# Side-chain swaps in a minibinder against maize soluble inorganic pyrophosphatase

The binder covered a helix near the C-terminus of maize soluble inorganic pyrophosphatase, together with neighbouring loops. That surface offered a hydrophobic patch bordered by charged side chains.

Target sequence: MSEEDKTAASAEQPKRAPKLNERILSSLSRRSVAAHPWHDLEIGPDAPAVFNVVVEITKGSKVKYELDKKTGLIKVDRVLYSSVVYPHNYGFVPRTLCEDNDPMDVLVLMQEPVVPGSFLRARAIGLMPMIDQGEKDDKIIAVCADDPEYRHYNDISELSPHRLQEIKRFFEDYKKNENKEVAVDAFLPATTAREAIQYSMDLYAQYILQSLRQ

Starting binder, 94 residues: GLERIRALAEEPGASRFLRFAVDEYLGAREYRGERVADEFLRALARIFASERVTGSTPEIERDYAEFVRLLELTDLDVRRVLEEAEAAARAAAR

This is the structural model for those sequences.
């Protein structure tokens, strides 16, 4: 028989062998269900300018990971053909929704590769319009807000043209051996990127409201 | 204050929307701050305004009425919040 039933319920600040209270028990009850990074991670108080990104694909990876929407795990989708690798860390913005029913995609410029499933703070610097097999599939271009080498960039125009060309060519080419066509348009400024993120936040909220009415 | 907001979600007729909205608002107030909590409500206002301009339903109007009751228990200027959301919704509908 547990000794917990004899413990006074008035203690709110547990220390070493803590007494469980309703707040702690409620938290543990939530944790019995695996966290879903799309839905359970906050986007951040400074969105859409600065926001959390869940990394799906590590910089330099030939493996295309993606969020499994059913389980919330990051799963292997496929290994890319040949020598093509992701040029930067790539993932999605939590609590966003796009017209294709996926969260908003983000390419995060930073010095180091980041483990899939981790999250970081990003600042939008631009938008890369993209048509993937005839469907609009825009990507946010961002920098890691906590990376001292990159945190000073505020707009896509501040990057060298060579960096932009590398990003553009990767997305145009990475499906080429799969006989799929991708067209990448001119990069758009940070203001447009923030507007796109805000729109996807609103779509997500609308989706949640509609689901609660079912 | 916050006790009245909590009580609103505990009413027997509270919809799933109202229970969700109160839980999110109170969680944001406790862990993220009043500004984040208020922005959540402003985002809801924009969503309701858009839905009501596009084509309302009885379910939307029920949830909207509950949302207004929630707003009335906060320090926000209810009229201003709703007017700003409606203006944005009409501009987007063009």
């Amino acid at each position: 028989m547990s000794e917990e039933d004899k413990t006074a319920a008035s203690a709110e600040q547990p220390k070493r062998a803590p007494k469980l209270n309703e707040r702690i028990l409620s938290s543990l009850s939530r944790r019995s269900v695996a966290a879903h990074p799309w839905h359970d991670l906050e986007i951040g108080p400074d969105a859409p300018a600065v926001f959390n990104v869940v990394v799906e694909i590590t910089k330099g990876s030939k493996v295309k990971y993606e969020l499994d929407k059913k389980t919330g795990l990051i799963k292997v989708d496929r290994v890319l053909y040949s020598s093509v690798v992701y040029p930067h860390n790539y993932g999605f913005v939590p609590r966003t929704l796009c017209e294709d029913n996926d969260p908003m995609d983000v390419l995060v410029l930073m010095q180091e590769p980041v483990v899939p499933g981790s999250f970081l703070r990003a600042r939008a610097i631009g938008l890369m319009p993209m048509i993937d097999q005839g469907e609009k599939d825009d990507k946010i271009i961002a920098v890691c807000a906590d990376d001292p080498e990159y945190r000073h960039y505020n707009d896509i125009s501040e990057l060298s043209p060579h960096r932009l060309q590398e990003i553009k060519r990767f997305f145009e080419d990475y499906k080429k051996n799969e006989n799929k066509e991708v067209a990448v348009d001119a990069f758009l400024p940070a203001t447009t990127a923030r507007e796109a993120i805000q729109y996807s936040m609103d779509l997500y909220a609308q989706y949640i409201l509609q689901s609660l009415r079912q | 204050g916050l006790e009245r907001i909590r009580a609103l979600a505990e009413e027997p007729g509270a919809s799933r929307f109202l229970r969700f909205a109160v839980d999110e608002y109170l969680g944001a107030r406790e862990y993220r701050g009043e500004r984040v909590a208020d922005e959540f409500l402003r985002a809801l206002a924009r969503i309701f305004a858009s839905e009501r301009v596009t084509g309302s339903t009885p379910e939307i109007e029920r949830d909207y009425a509950e949302f207004v009751r929630l707003l009335e228990l906060t320090d926000l200027d209810v009229r201003r919040v709703l007017e700003e959301a409606e203006a944005a919704a009409r501009a987007a509908a063009r």

All structures and binding outcomes here were computed, not measured.

At the start, binder Arg16, Phe17, Phe20, Leu44 and Ile47 covered the patch around target Ile208, Leu209 and Leu212. Salt bridges reached target Glu42, Asp46, Arg95, Asp202 and Arg213. Each step was made on the current lead, the best design so far, and compared with it.

## Step 1: E59Y

Binder Glu59, in helix 4, only grazed target Arg213. With tyrosine there, predicted binding was greatly reduced, and the swap was dropped. No reliable pose emerged. Losing a negative charge near the arginine may have mattered, but so faint a contact hardly explained the size of the effect.

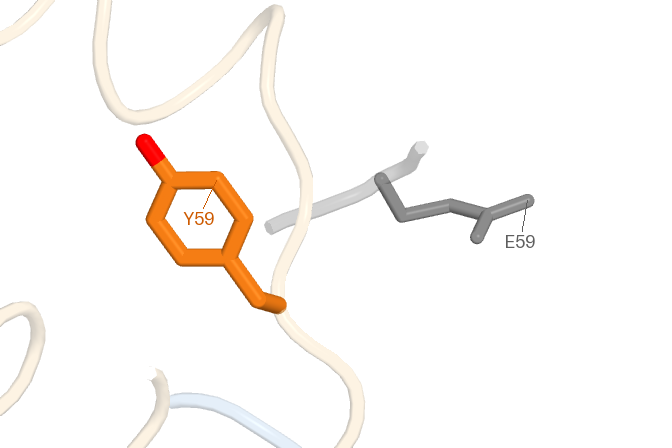
E59Y with the old binder overlaid on the new pose, old side chain gray and new orange; target residues, blue in close-ups, were too distant to draw. Dashes in these pictures mark polar contacts in a single prediction; only those that persist from model to model count as bonds in the text.

## Step 2: V36E and I60F

Binder Val36, in helix 3, rested on target Pro45, while Ile60, in helix 4, brushed target Arg213. The variant was predicted to bind more weakly and was discarded. It could not be placed with confidence. Glutamate may have been repelled by target Glu42 and Asp46, though neither swap was tested alone.

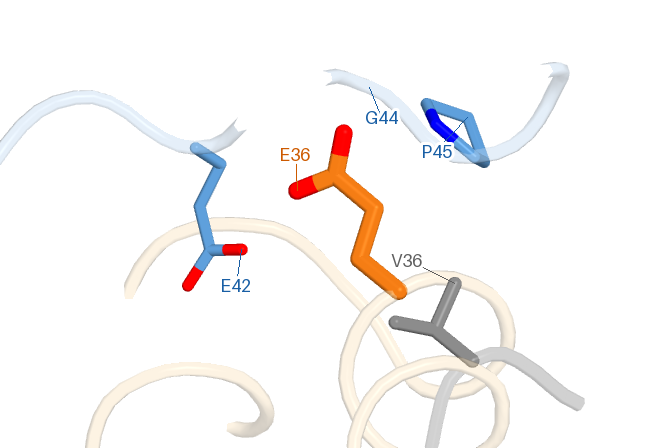
V36E beside target Glu42, Gly44 and Pro45.

## Step 3: V36S, A43T and S50R

In binder helix 3, Val36 lay against target Pro45, whereas Ala43 and Ser50 had no steady partners. Predicted binding improved, and this became the current lead.

In a shifted pose, Ser36 hydrogen-bonded to target Glu42, Thr43 grazed target Ala205, and Arg50 brushed target Tyr199 and Asp202. Binder Arg16 also gained a hydrogen bond to the backbone of target Gln214. A hydroxyl and a positive charge plausibly suited these acidic surroundings, but no single swap could be credited.

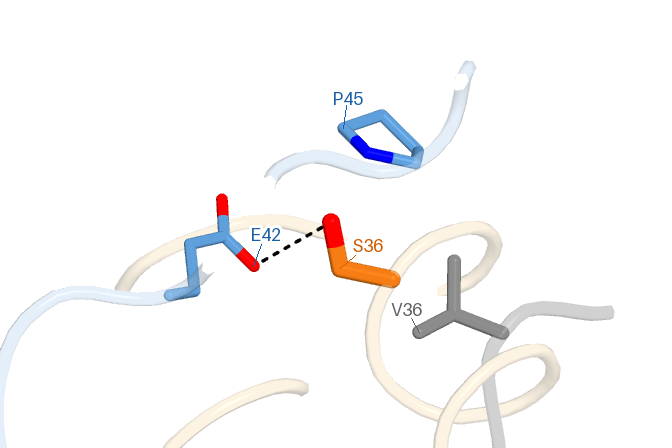
V36S beside target Glu42 and Pro45.

## Step 4: F48Q

Binder Phe48, in helix 3, lightly touched target Leu209 and Arg213. Glutamine sharply reduced predicted binding, so phenylalanine stayed. The complex had no dependable pose. A hydrophobic side chain here may have supported the binder's own helix packing as well as the interface.

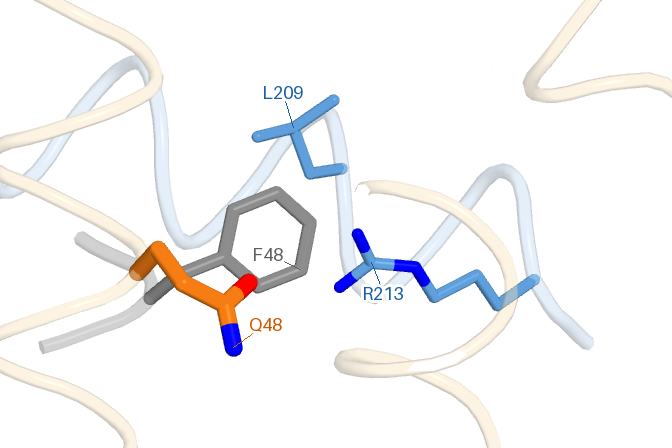
F48Q with target Leu209 and Arg213.

## Step 5: G55K and E86R

Neither binder Gly55, in a loop, nor Glu86, in helix 5, consistently met the target. The pair reduced predicted binding and was not kept.

The new residues made no steady contact either, but binder Arg16 lost its hydrogen bond and Glu24 its salt bridge to target Arg95. Altered loop geometry or added positive charge could have acted indirectly.

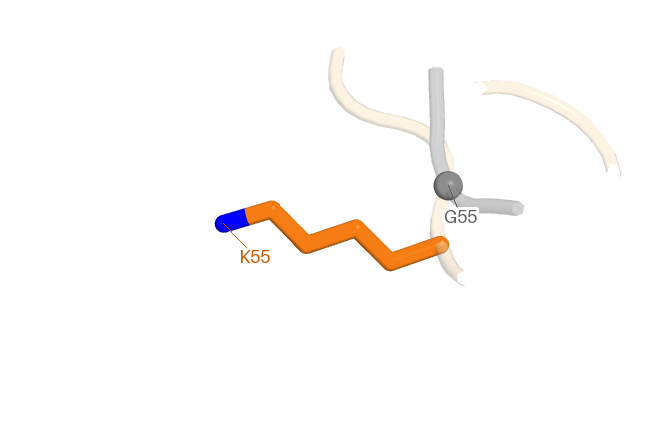
G55K, with no target residue near enough to show.

## Step 6: F20H and S36V

Binder Phe20, in helix 2, sat on target Ile208 and Leu212, and Ser36 hydrogen-bonded to target Glu42. Weaker binding was predicted, leaving the current lead in place.

The pose shifted, with His20 on the same partners and Val36 back on target Pro45. The more polar ring may have suited the hydrophobic patch less well, the lost hydrogen bond may have mattered, or both.

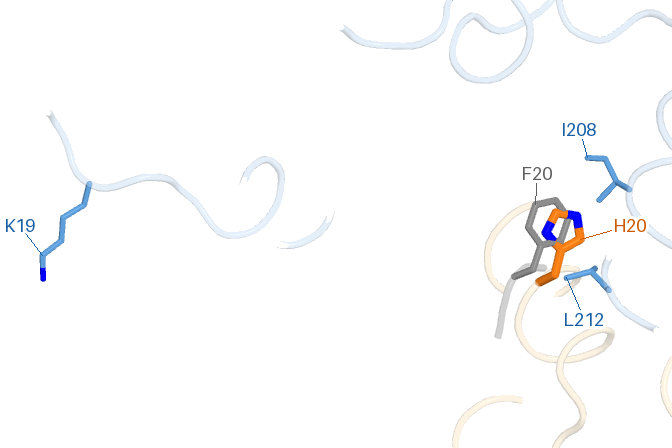
F20H with target Lys19, Ile208 and Leu212.

## Step 7: Y31A

Binder Tyr31, in helix 2, had no lasting target contact. Predicted binding was essentially unchanged by alanine, which was not adopted. Ala31 found no partner either, and a shift in pose traded some polar contacts for others. The ring appeared dispensable.

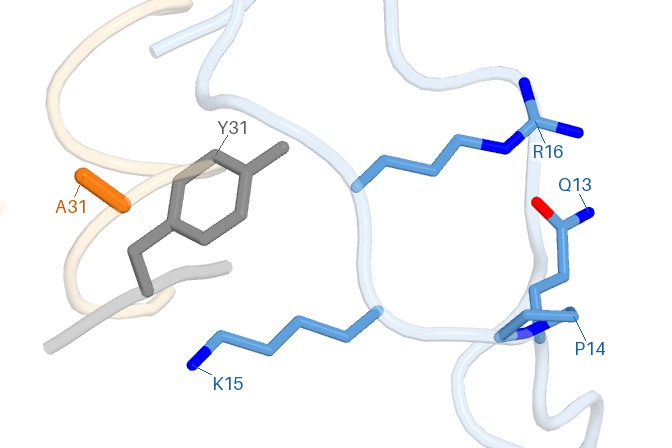
Y31A with target Gln13, Pro14, Lys15 and Arg16.

## Step 8: Y31H, D63V and A85R

Binder Asp63, in helix 4, formed a salt bridge with target Arg213; Tyr31 and Ala85, the latter in helix 5, lacked steady contacts. Predicted binding stayed about level, so the current lead remained.

The binder took a different pose, with His31 on target Pro45, Val63 on target Leu212 and Arg85 unengaged. New packing may have offset the lost salt bridge.

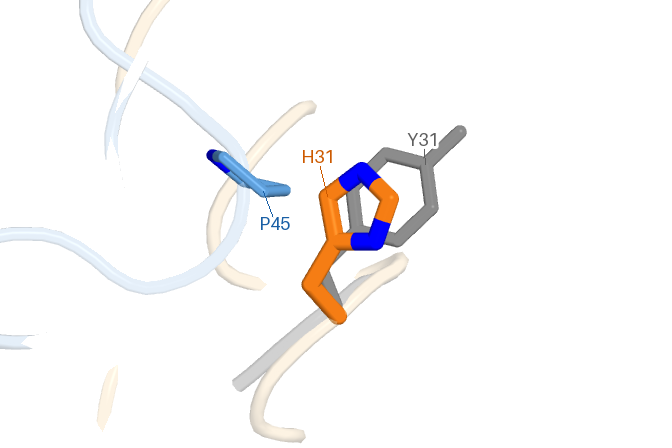
Y31H near target Pro45, with the old binder overlaid on the new pose.

## Step 9: L44I and I47G

In binder helix 3, Leu44 pressed on target Leu209, and Ile47 on target Asp202, Ala205, Gln206 and Leu209. This variant was predicted to bind far more tightly and became the current lead.

Both new residues only skimmed the target. The pose shifted, and binder Arg46 gained packing against target Gln198 and Asp202. Glycine usually destabilizes a helix, but removing bulk here may have let the two helices settle together better. The contributions of the two swaps were not separated.

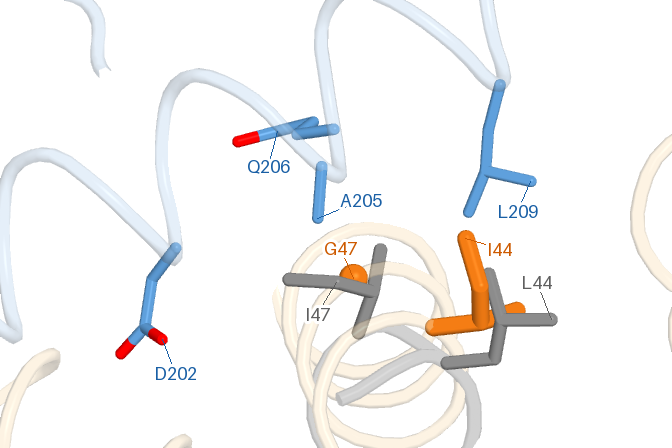
I47G and L44I facing target Asp202, Ala205, Gln206 and Leu209.

## Step 10: F17M, L73A and E84R

Binder Phe17, in helix 2, contacted target Leu209 and Leu212, while Leu73 and Glu84, in helices 4 and 5, had no stable target partners. The swaps left predicted binding much the same and were set aside.

Met17 touched both leucines more lightly, and the other two positions stayed unengaged. New hydrogen bonds from binder Arg16 to the backbone of target Leu212 and Gln214 perhaps compensated.

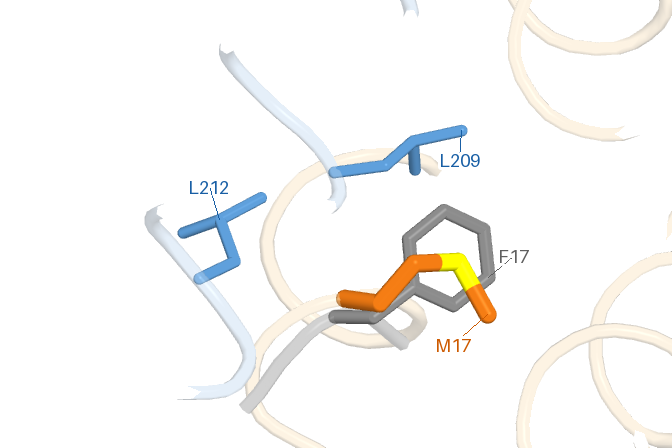
F17M with target Leu209 and Leu212.

## Step 11: E39L

Binder Glu39, in helix 3, leaned on target Pro45. Leucine slightly improved predicted binding and was carried forward.

Leu39 kept that contact and reached target Met201, which binder Thr43 now also touched. A nonpolar side chain probably fitted between proline and methionine better than a carboxylate did.

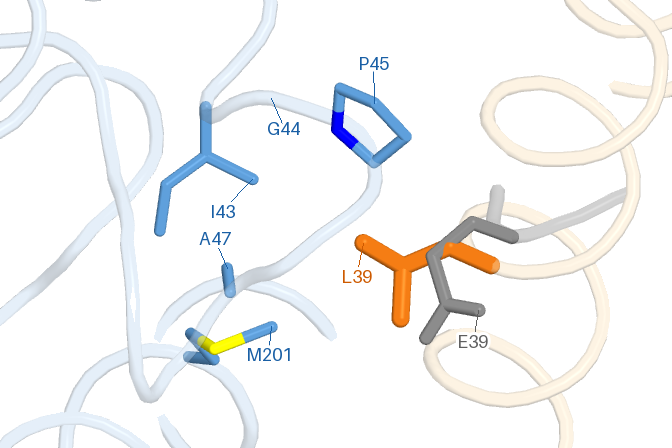
E39L among target Ile43, Gly44, Pro45, Ala47 and Met201.

## Step 12: F48I

Binder Phe48 now rested against target Leu209. Isoleucine made no real difference to predicted binding and was not kept. It held the same contact. Set beside the glutamine result, this suggested that the position needed hydrophobicity more than an aromatic ring.

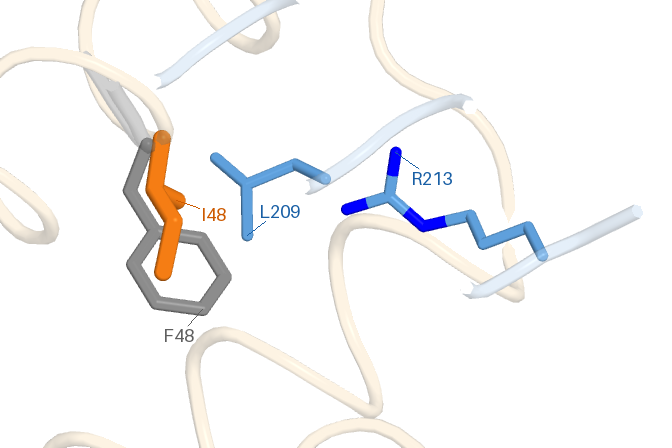
F48I with target Leu209 and Arg213.

## Step 13: I60Y

Binder Ile60 lay along target Arg213. Predicted binding was about equal with tyrosine, so isoleucine stayed. Tyr60 only grazed the arginine, and the larger side chain seemed to offer nothing extra.

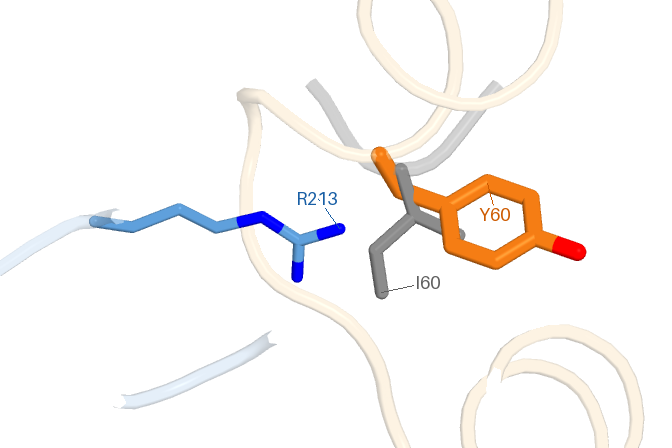
I60Y beside target Arg213.

## Step 14: S36L

Binder Ser36 still hydrogen-bonded to target Glu42. With leucine, predicted binding was effectively unchanged, and serine was retained. Leu36 nestled against target Glu42, Gly44 and Pro45, so broader packing apparently could replace the hydrogen bond.

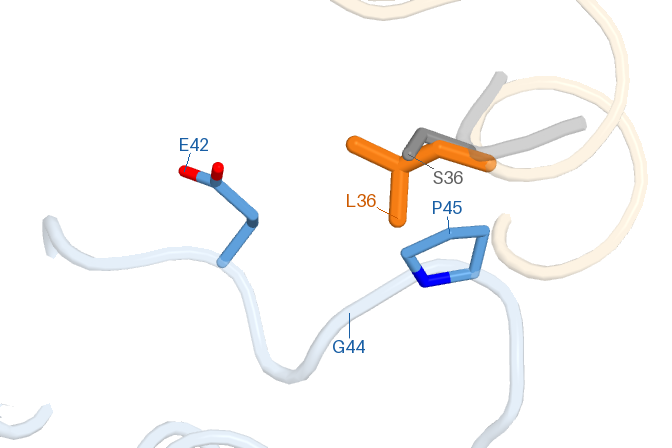
S36L with target Glu42, Gly44 and Pro45.

## Step 15: R16F, F20W and R50N

Binder Arg16, in helix 2, touched target Leu212 and hydrogen-bonded to the backbone of target Gln214. Phe20 covered target Ile208 and Leu212, while Arg50 lay on target Asp202 and hydrogen-bonded to target Gln206. Predicted binding held steady, and the current lead stood.

Phe16 and Trp20 kept the hydrophobic contacts, and Asn50 rested on target Gln206. Both hydrogen bonds disappeared, so either they mattered little or the added aromatic surface made up for them.

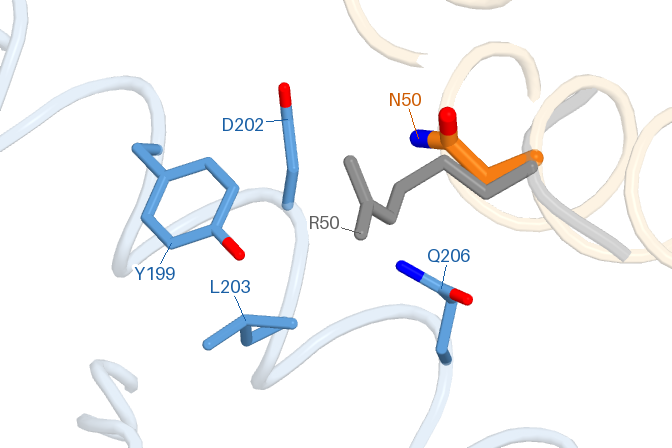
R50N with target Tyr199, Asp202, Leu203 and Gln206.

## Step 16: L39F and T43Q

Binder Leu39 contacted target Pro45 and Met201, and Thr43 shared that methionine. No clear change in binding was predicted, and neither swap was kept.

Phe39 additionally reached target Ile43, while binder Gln43 hydrogen-bonded to target Gln198 and Asp202. The contacts did not explain why these additions brought no gain.

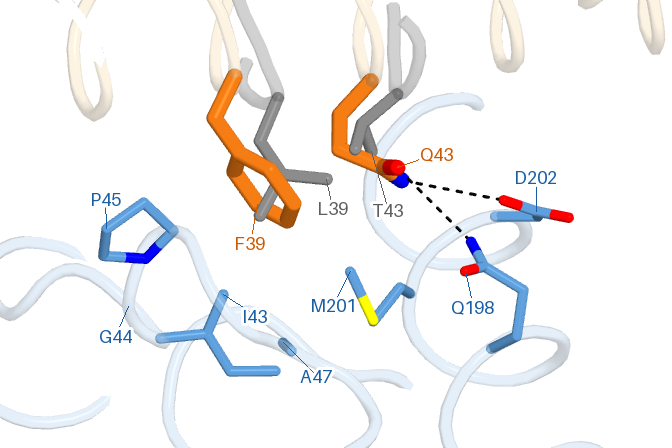
L39F and T43Q with target residues including Ile43, Pro45, Gln198, Met201 and Asp202.

## The best design: V36S, E39L, A43T, L44I, I47G and S50R

The design from step 11 finished best. It had a confidently modelled interface and was predicted to bind far more tightly than the start.

Final sequence: GLERIRALAEEPGASRFLRFAVDEYLGAREYRGERSADLFLRTIARGFARERVTGSTPEIERDYAEFVRLLELTDLDVRRVLEEAEAAARAAAR

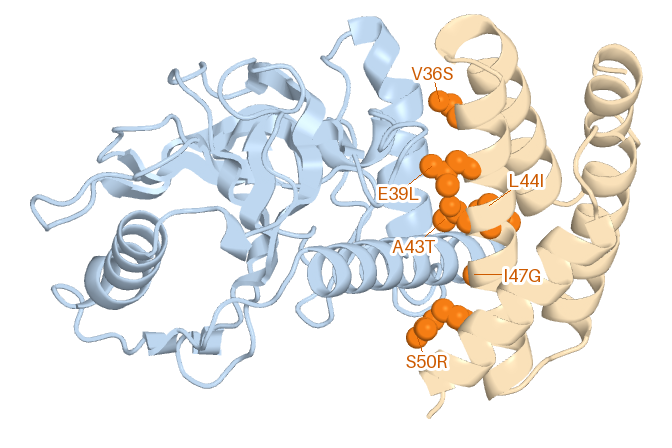
The final complex, target pale blue and binder pale orange, with side chains that differ from the start as orange spheres.

## What the predictions favored

The predictions favored hydrophobic cover for target Ile208, Leu209 and Leu212, supplied by binder positions 17, 20 and 48, with some freedom in shape. The largest gain paired glycine at binder position 47 with isoleucine at 44, suggesting that less bulk suited the spot facing the target helix.

Toward the target loop, a nonpolar residue at binder position 39 was slightly preferred, spanning target Pro45 and Met201, while position 36 accepted serine or leucine. Around the rim, the best design kept complementary charges: binder Arg32, Arg35 and Arg46 met target Glu42, Asp46 and Asp202, binder Glu24 met target Arg95, and binder Glu51 and Asp63 met target Arg213. None of these bridges was tested alone.

The clearest binder swaps to avoid were F48Q and E59Y. The pairs V36E with I60F, F20H with S36V, and G55K with E86R also reduced predicted binding, the last without either position steadily touching the target.